Scientist: The target is gas vesicle protein C from Microcystis, possibly just one domain of it.

Target sequence: MPNEFVPSDAELQHHINQLEAKAAAHQAEANKYSEMAKGASDQERKALIEKAKQEYRDAQNCRSQANDLRKLLKQRQDQQRQKFSEATKEVMKAREEVNRQKNDGTKERLKSEKDHQVQSILKDKKEREEAARQKTLEEQRQKQMQEVARNAASLSQQPMTQLPSNQRTQG

Starting minibinder sequence: MTEFERASIPIERAFLAFRARMRRKGKLTDDLQDQLELQYHKALSMGTIPALRAFERWMAREARRH

Backbone model:
């Protein structure tokens, strides 16, 4: 099926950065409402404090989403390190075998072939990662266009949560 | 679990304990509850351990005032 979305590490980091920027913007807006509340009447203060709390929650939500992406990024990096460590162990085993065979006079050719194998593995991995990034960039652009459309629609939708009204007194 | 998430668990417990203590003492006015929630969510929104520590210090100062 089309649209198997697998973002590159760089695209994940870019999304993390975007979410952190949105969190900072919400935090700044919350701070602004908090400052406005200090000079407001009692009723206006209550409304401004509720707006500040909602903006802080929106910042928390952005940070939570960023942390989810950080977990995904870490999982992928750990998997890549494990694959690389396994490949390195195979290279080390091959070098041990070459050392045992060095009495044949073919040892330097075998070392050159193993070094070439390691470079080939690394090149293949880089090529696969680059192909995945290109595919992910295409899919990311499609999802970003969809997210832009959803974000435009959601700008007409106010807070996604109605806070509990356990503090709805007029004093 | 991230370092911030781990550090935030005792902060949430302290927040709830502070609120419960002020309620039992009859000191939990609407203004105190609003400020407590504002300071708590501010610290969480910053997402850093120093912000959590600043919130702890804020609660300690507020407790001295009661």
């Amino acid at each position: 099926m089309p649209n198997e979305f697998v973002p590159s590490d760089a695209e994940l980091q870019h999304h993390i950065n975007q979410l952190e920027a949105k969190a900072a913007a919400h935090q700044a807006e919350a701070n602004k409402y908090s400052e406005m509340a200090k000079g407001a009447s009692d009723q206006e203060r209550k409304a401004l404090i509720e707006k500040a709390k909602q903006e802080y929650r929106d910042a928390q939500n952005c940070r939570s989403q960023a942390n989810d992406l950080r977990k995904l990024l870490k999982q992928r990096q750990d998997q890549q390190r494990q694959k690389f460590s396994e490949a390195t162990k195979e290279v080390m085993k091959a070098r041990e075998e070459v050392n045992r065979q060095k009495n044949d006079g073919t040892k330097e050719r075998l070392k050159s072939e193993k070094d070439h194998q390691v470079q080939s593995i690394l090149k293949d991995k880089k090529e696969r990662e680059e192909a995945a990034r290109q595919k992910t960039l295409e899919e990311q652009r499609q999802k970003q266009m969809q997210e832009v459309a959803r974000n435009a629609a959601s700008l007409s939708q106010q807070p996604m949560t109605q806070l509990p009204s356990n503090q709805r007194t007029q004093g | 679990m991230t370092e911030f998430e781990r550090a935030s668990i005792p902060i949430e417990r302290a927040f709830l304990a502070f609120r419960a203590r002020m309620r039992r003492k009859g000191k939990l006015t609407d203004d105190l509850q609003d400020q407590l929630e504002l300071q708590y969510h501010k610290a969480l929104s910053m997402g850093t351990i120093p912000a959590l520590r600043a919130f702890e210090r804020w609660m300690a100062r507020e407790a001295r005032r009661h």

Colleague: All the structures and outcomes here are computed, and none has been tested experimentally.

Scientist: The first variant is His41Phe/Lys42Tyr, in the binder's second helix. His41 lies against target Tyr56 and Arg57 and hydrogen-bonds to Gln60, while Lys42 also leans on Tyr56. What happens?

Colleague: It is predicted to bind far more weakly, with no reliable placement on the target. Two larger rings may crowd target Tyr56, and phenylalanine cannot make histidine's hydrogen bond. The starting design remains the incumbent.

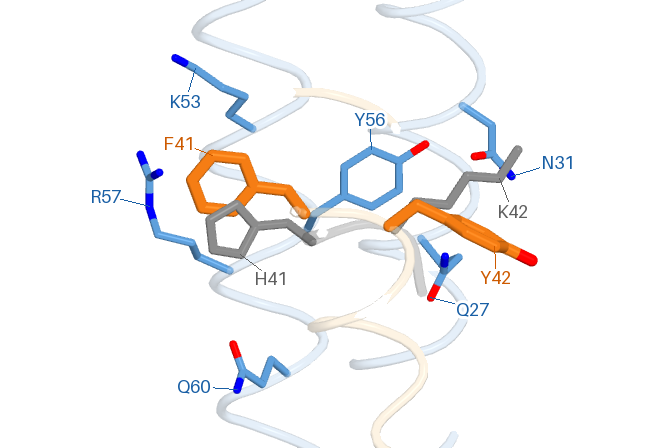
His41Phe/Lys42Tyr near target Tyr56, Arg57 and Gln60, with old side chains gray, new ones orange and target residues blue. Throughout, dashed lines are the polar contacts of just the one model drawn; a bond that most other predictions lack is treated as absent in the text.

Scientist: What about Gln33Leu/Met46Leu in the same helix? Gln33 has no lasting contact, and Met46 makes a backbone hydrogen bond with target Gln27.

Colleague: The modelled interface is about as good as before, so the incumbent stays. Leu33 makes no stable contact, and Leu46 rests against target Gln27 without the hydrogen bond, perhaps an even trade.

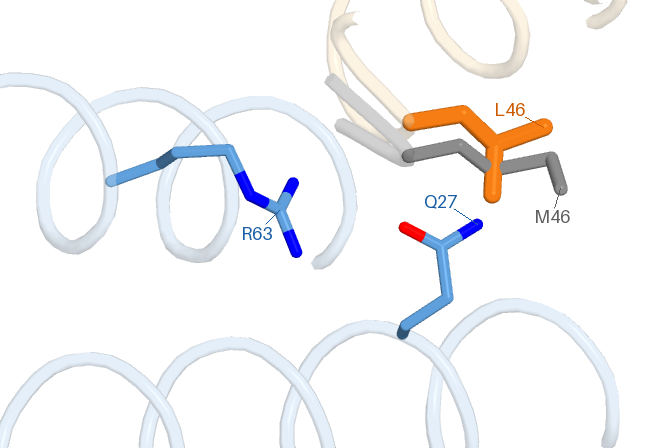
Met46Leu beside target Gln27 and Arg63.

Scientist: Leu38Asn/Met46Ile changes that same methionine, along with a leucine nestled against target Ala52, Lys53 and Tyr56.

Colleague: That pair is computed to be strongly unfavorable, and no dependable pose emerges. A short, polar asparagine probably covers this patch of methyl group, lysine stem and aromatic ring poorly, though Ile46 may share the blame.

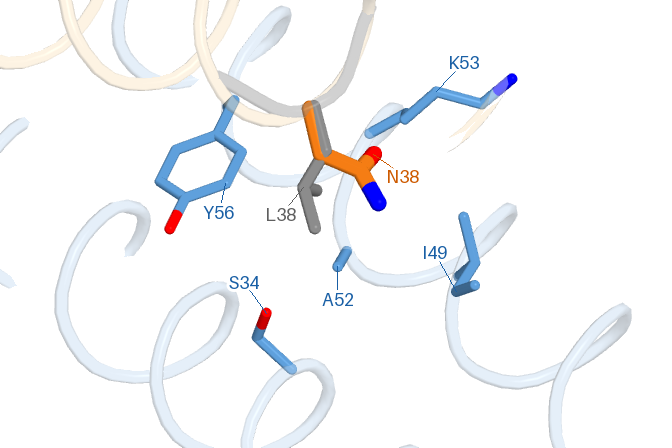
Leu38Asn, overlaid on the earlier design's pose, near target Ala52, Lys53 and Tyr56.

Scientist: How does Gln35Arg/Glu37Phe/Ser45Glu fare? Gln35 grazes target Ile49, and Glu37 forms a salt bridge with target Lys53. Ser45 touches target Tyr56 and hydrogen-bonds to Gln27 and, through backbone, to Arg63.

Colleague: Predicted binding is much weaker, again without a trustworthy pose. Phenylalanine cannot form the salt bridge, and glutamate may be too large for the serine's site, but the three effects can't be separated.

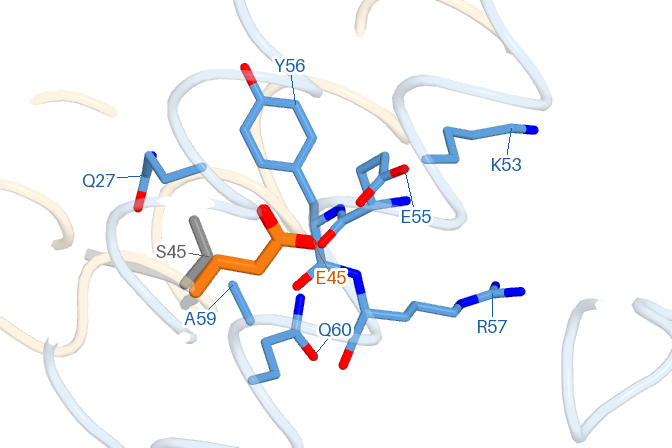
Ser45Glu, overlaid on the earlier design's pose, near target Gln27, Tyr56, Ala59 and Gln60.

Scientist: Arg23Lys/Leu32Phe alters the first and second helices, at positions with no regular contact with the target.

Colleague: The modelled interface improves, and this variant becomes the incumbent. Neither new residue engages the target, so contacts don't explain the gain. An effect on the binder's own fold is possible.

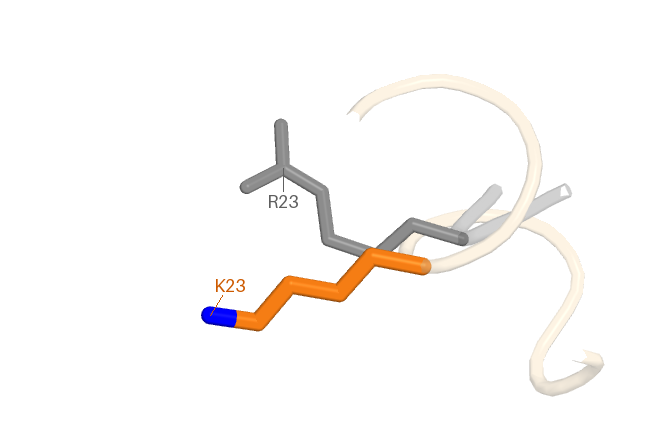
Arg23Lys, with no target residue close enough to draw.

Scientist: And Glu37Gln/His41Tyr? Glu37 pairs with target Lys53, and His41 now rests on target Tyr56 and Arg57.

Colleague: This variant is predicted to bind more weakly and is dropped. Gln37 reaches target Lys53 with a neutral hydrogen bond, while Tyr41 lies on Lys53 and Tyr56 and leaves Arg57. Either the lost charge pairing or the shifted ring could be responsible.

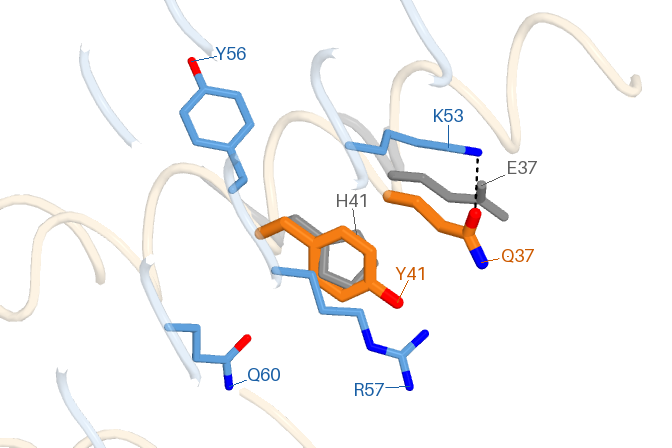
Glu37Gln/His41Tyr among target Lys53, Tyr56, Arg57 and Gln60.

Scientist: Next is Glu5Asp/Ile49Glu/Met59Leu. Glu5, in the first helix, forms a salt bridge with target Lys71 but sits near the like-charged Asp68. The binder's Ile49 and Met59, in the third helix, make no consistent contact.

Colleague: Predicted binding is much tighter, giving a new incumbent. Asp5 keeps the bridge, hydrogen-bonds to target Asn67 and is no longer close to Asp68. Binder Phe4 settles onto target Arg63 and Ser64, and His41 adds target Lys53. The shorter acid plausibly seats the first helix better, although Glu49 and Leu59, both still off the interface, may help indirectly.

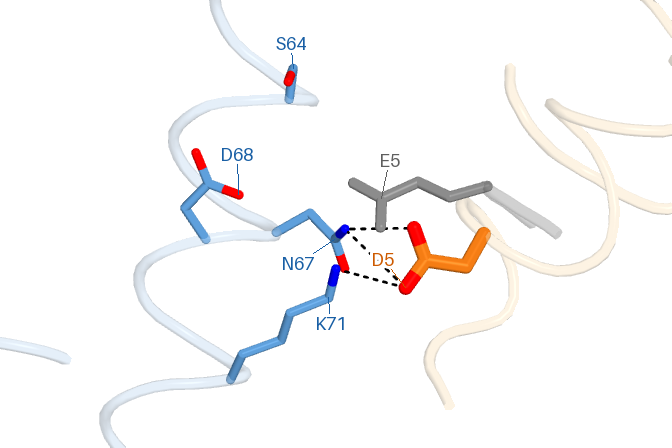
Glu5Asp near target Ser64, Asn67, Asp68 and Lys71.

Scientist: What does Gln35Glu/Met46Leu do? In this incumbent, Gln35 brushes target Ile49, and Met46 only skims target Gln27 and Arg63.

Colleague: The modelled interface deteriorates sharply. Leu46 meets target Gln27 and makes a backbone hydrogen bond with Arg63, but Glu35 has no lasting contact and binder Phe4 loses target Arg63 and Ser64. The local gain may come at the first helix's expense.

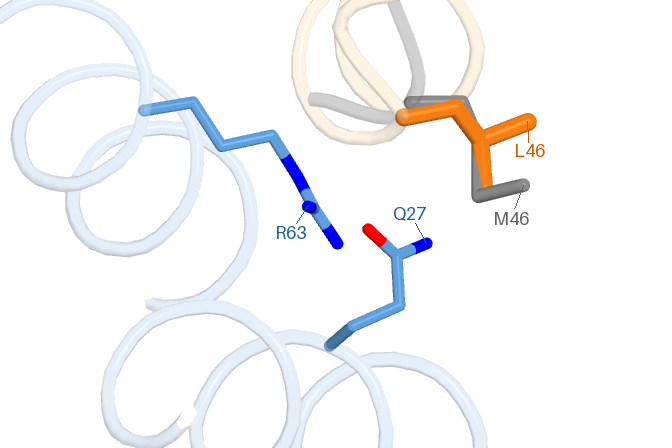
Met46Leu with target Gln27 and Arg63.

Scientist: Suppose the pair is Gln39Asn/Met46Leu. Gln39, in the second helix, has no regular target partner, and Met46 has those same light contacts.

Colleague: It is computed to be very unfavorable. Asn39 stays unengaged and Leu46 lies on target Gln27. Binder Asp34 gains a salt bridge with target Arg45, and Leu38 reaches target Ile49. However, binder Thr2 leaves target Asn67 and Phe4 leaves Arg63 and Ser64, which seems to matter more.

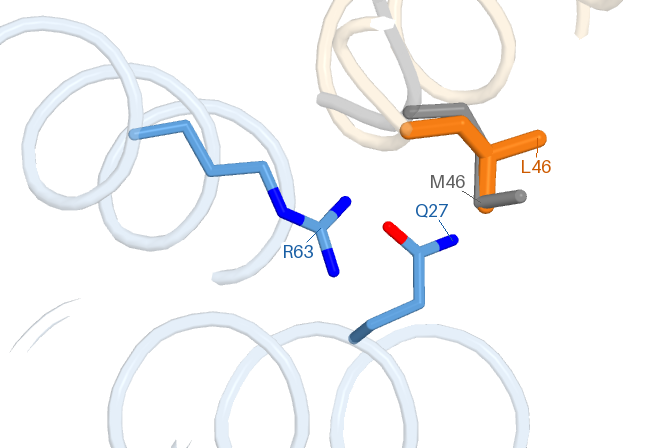
Met46Leu next to target Gln27 and Arg63.

Scientist: Leu16Arg/Gln39Asn/Met46Leu combines those swaps with one at Leu16, a first-helix residue without stable target contact.

Colleague: Against the incumbent, it is predicted to bind far more weakly, and the pose moves. Arg16 and Asn39 find no partner, while Leu46 touches target Gln27 and Leu38 gains target Ile49. Binder Phe4 loses target Ser64, and Asp5 loses its bridge to Lys71, again suggesting a loosened first helix.

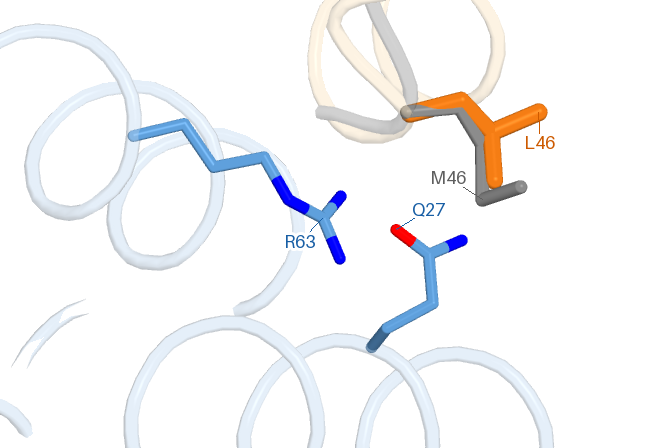
Met46Leu alongside target Gln27 and Arg63.

Scientist: How about His41Ile/Met46Ile? His41 lies across target Lys53, Tyr56 and Arg57, and Met46 grazes target Gln27 and Arg63.

Colleague: There is a large deterioration in the modelled interface. Both isoleucines keep their predecessors' neighbors, yet binder Thr2 loses target Asn67 and Phe4 loses Arg63 and Ser64. Isoleucine branches close to the backbone, which might alter how the binder sits.

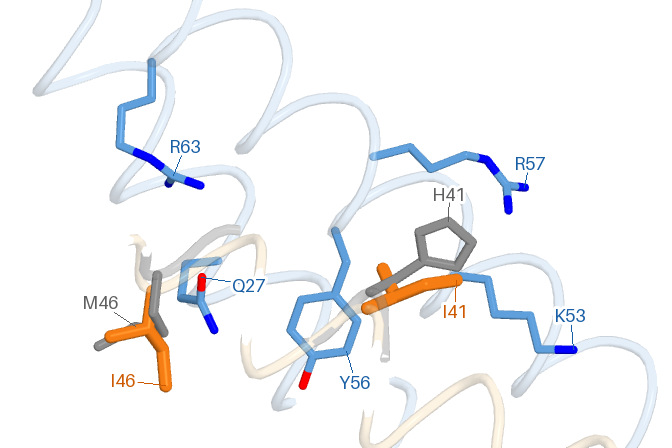
His41Ile/Met46Ile near target Gln27, Lys53, Tyr56, Arg57 and Arg63.

Scientist: Then there is Ile9Leu/Gln35Glu/Met46Leu. Ile9, in the first helix, has no lasting contact, while Gln35 lightly touches target Ile49 and Met46 skims target Gln27 and Arg63.

Colleague: The combination is computed to be highly unfavorable. Leu9 and Glu35 are unengaged, Leu46 rests on target Gln27, and binder Asp34 actually escapes the like charge of target Glu50. These contacts don't account for the loss. Met46Leu recurs in poor variants of this incumbent, but never alone, and it was tolerated earlier.

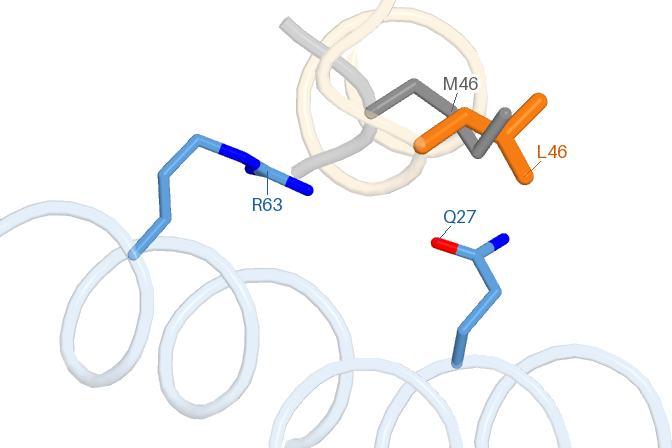
Met46Leu close to target Gln27 and Arg63.

Scientist: Pro10Ala/Gln33Leu changes the first and second helices, at residues that have no consistent contact with the target.

Colleague: It is predicted to bind more tightly and takes over as the incumbent. Neither new side chain engages the target, but binder Glu37 now lies against target Lys53 as well as pairing with its charge. Alanine can donate the helical backbone hydrogen bond that proline cannot, so it may steady the first helix, though Leu33 could also contribute.

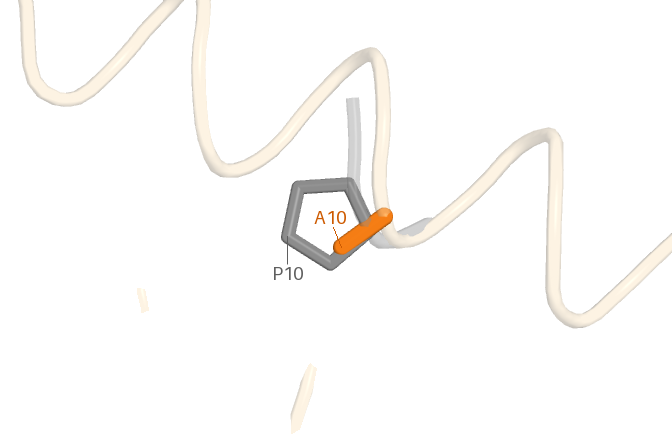
Pro10Ala, with no target residue near enough to show.

Scientist: What comes of Asp5Asn/Lys42Ile? Asp5 bonds with target Asn67 and Lys71, and Lys42 leans on target Tyr56.

Colleague: Much weaker binding is predicted, and the binder has no reliable pose. Asparagine lacks the charge for the salt bridge, and isoleucine lacks lysine's long, flexible stem, so two separate footholds may suffer together.

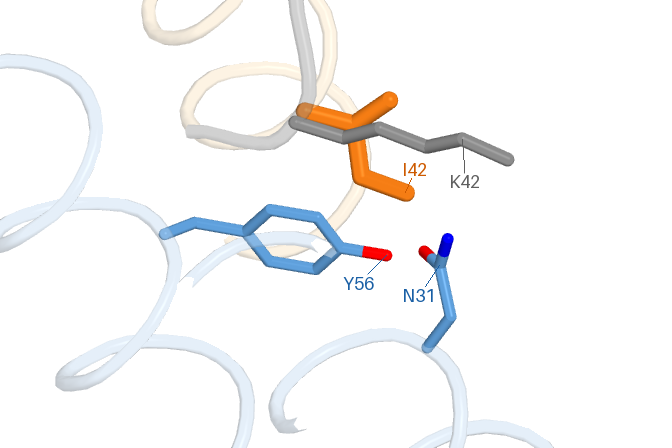
Lys42Ile near target Asn31 and Tyr56.

Scientist: Consider Leu44His/Met46His. Leu44 rests on target Gln60, and Met46 now sits against target Gln27.

Colleague: Predicted binding is essentially unchanged, and the incumbent stays. Both histidines keep those contacts, and His46 adds a hydrogen bond to target Gln27. Glutamine's polar amide plausibly makes a polar ring acceptable at these spots.

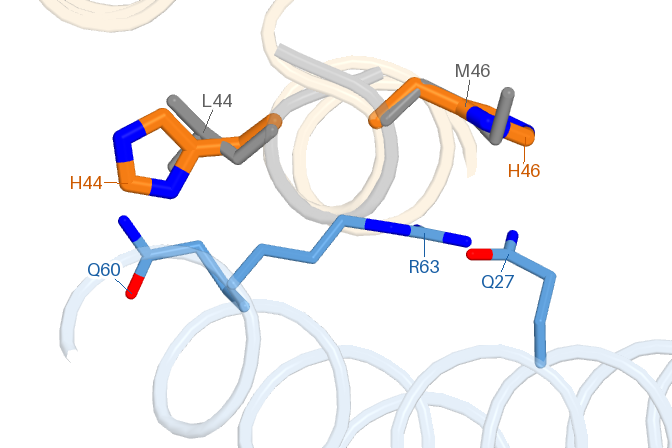
Leu44His/Met46His with target Gln27, Gln60 and Arg63.

Scientist: And Asp31Glu/Lys42Glu, both in the second helix? Asp31 just reaches target Lys46, and Lys42 lies on target Tyr56.

Colleague: The modelled interface deteriorates greatly. Glu31 brushes target Arg45, and Glu42 still touches Tyr56. Binder Asp34 and Leu38 gain target Arg45 and Ile49 respectively, but Thr2 loses target Asn67 and Phe4 loses Arg63. Lysine's positive charge may suit the tyrosine ring better than an acid does, though position 42 is never changed alone.

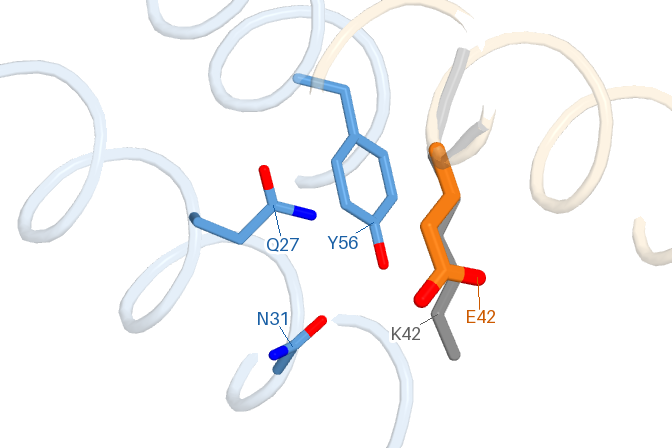
Lys42Glu near target Gln27, Asn31 and Tyr56.

Scientist: What about Phe4Asn/Asp5Ala? Phe4 covers target Arg63, Ser64 and Asn67, while Asp5 hydrogen-bonds to Asn67 and pairs with Lys71.

Colleague: Those swaps are computed to be strongly unfavorable. Neither new residue holds the target, and binder Thr2 also lets go of target Asn67 and Lys71. Leu38 gains target Ile49 and Lys53, apparently too little to make up for losing the ring and the charge.

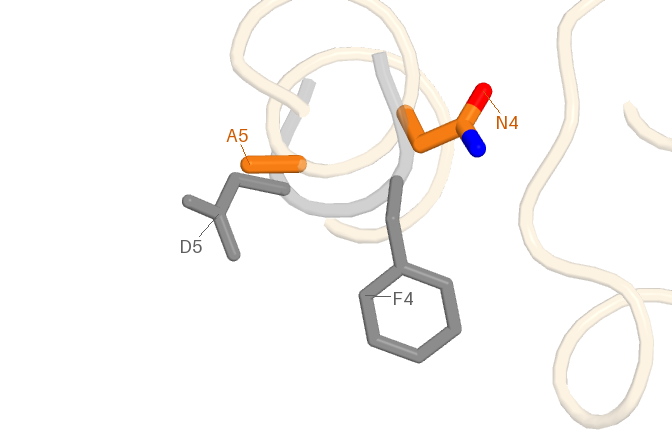
Phe4Asn/Asp5Ala, with the old binder overlaid on the new pose and no target residue close enough to draw.

Scientist: Which design is best overall?

Colleague: The incumbent carrying Glu5Asp/Pro10Ala/Arg23Lys/Leu32Phe/Gln33Leu/Ile49Glu/Met59Leu. It is predicted to bind far more tightly than the starting design, with a confidently modelled interface.

Final sequence: MTEFDRASIAIERAFLAFRARMKRKGKLTDDFLDQLELQYHKALSMGTEPALRAFERWLAREARRH

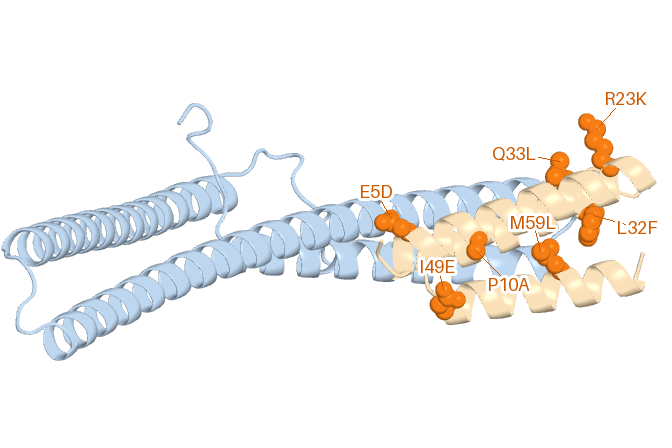
The whole final complex, with the target pale blue, the binder pale orange and side chains that differ from the start as orange spheres.

Scientist: So what does this target want from a binder?

Colleague: The predictions favor holding two regions at once. Near the binder's N-terminus, they favor Thr2 against target Asn67 and Lys71, an aromatic ring at position 4 over Arg63 and Ser64, and a short acid at position 5 that reaches Asn67 and Lys71 while staying clear of Asp68.

Along the second helix, they favor acids at positions 34 and 37 for target Lys46 and Lys53. Around target Tyr56, they favor hydrophobic Leu38, compact His41, long, positive Lys42 and small, hydrogen-bonding Ser45. Positions 44 and 46 tolerate histidine, and swaps off the interface, including one that removes a helical proline, accompany every predicted gain.

Since the swaps come in groups, individual preferences remain inferences. The predictions disfavor variants that neutralize the acids at 5 or 37, put larger rings at 41 and 42, or make 38 polar. They also disfavor gaining contacts on the second helix while Thr2, Phe4 or Asp5 loses its hold.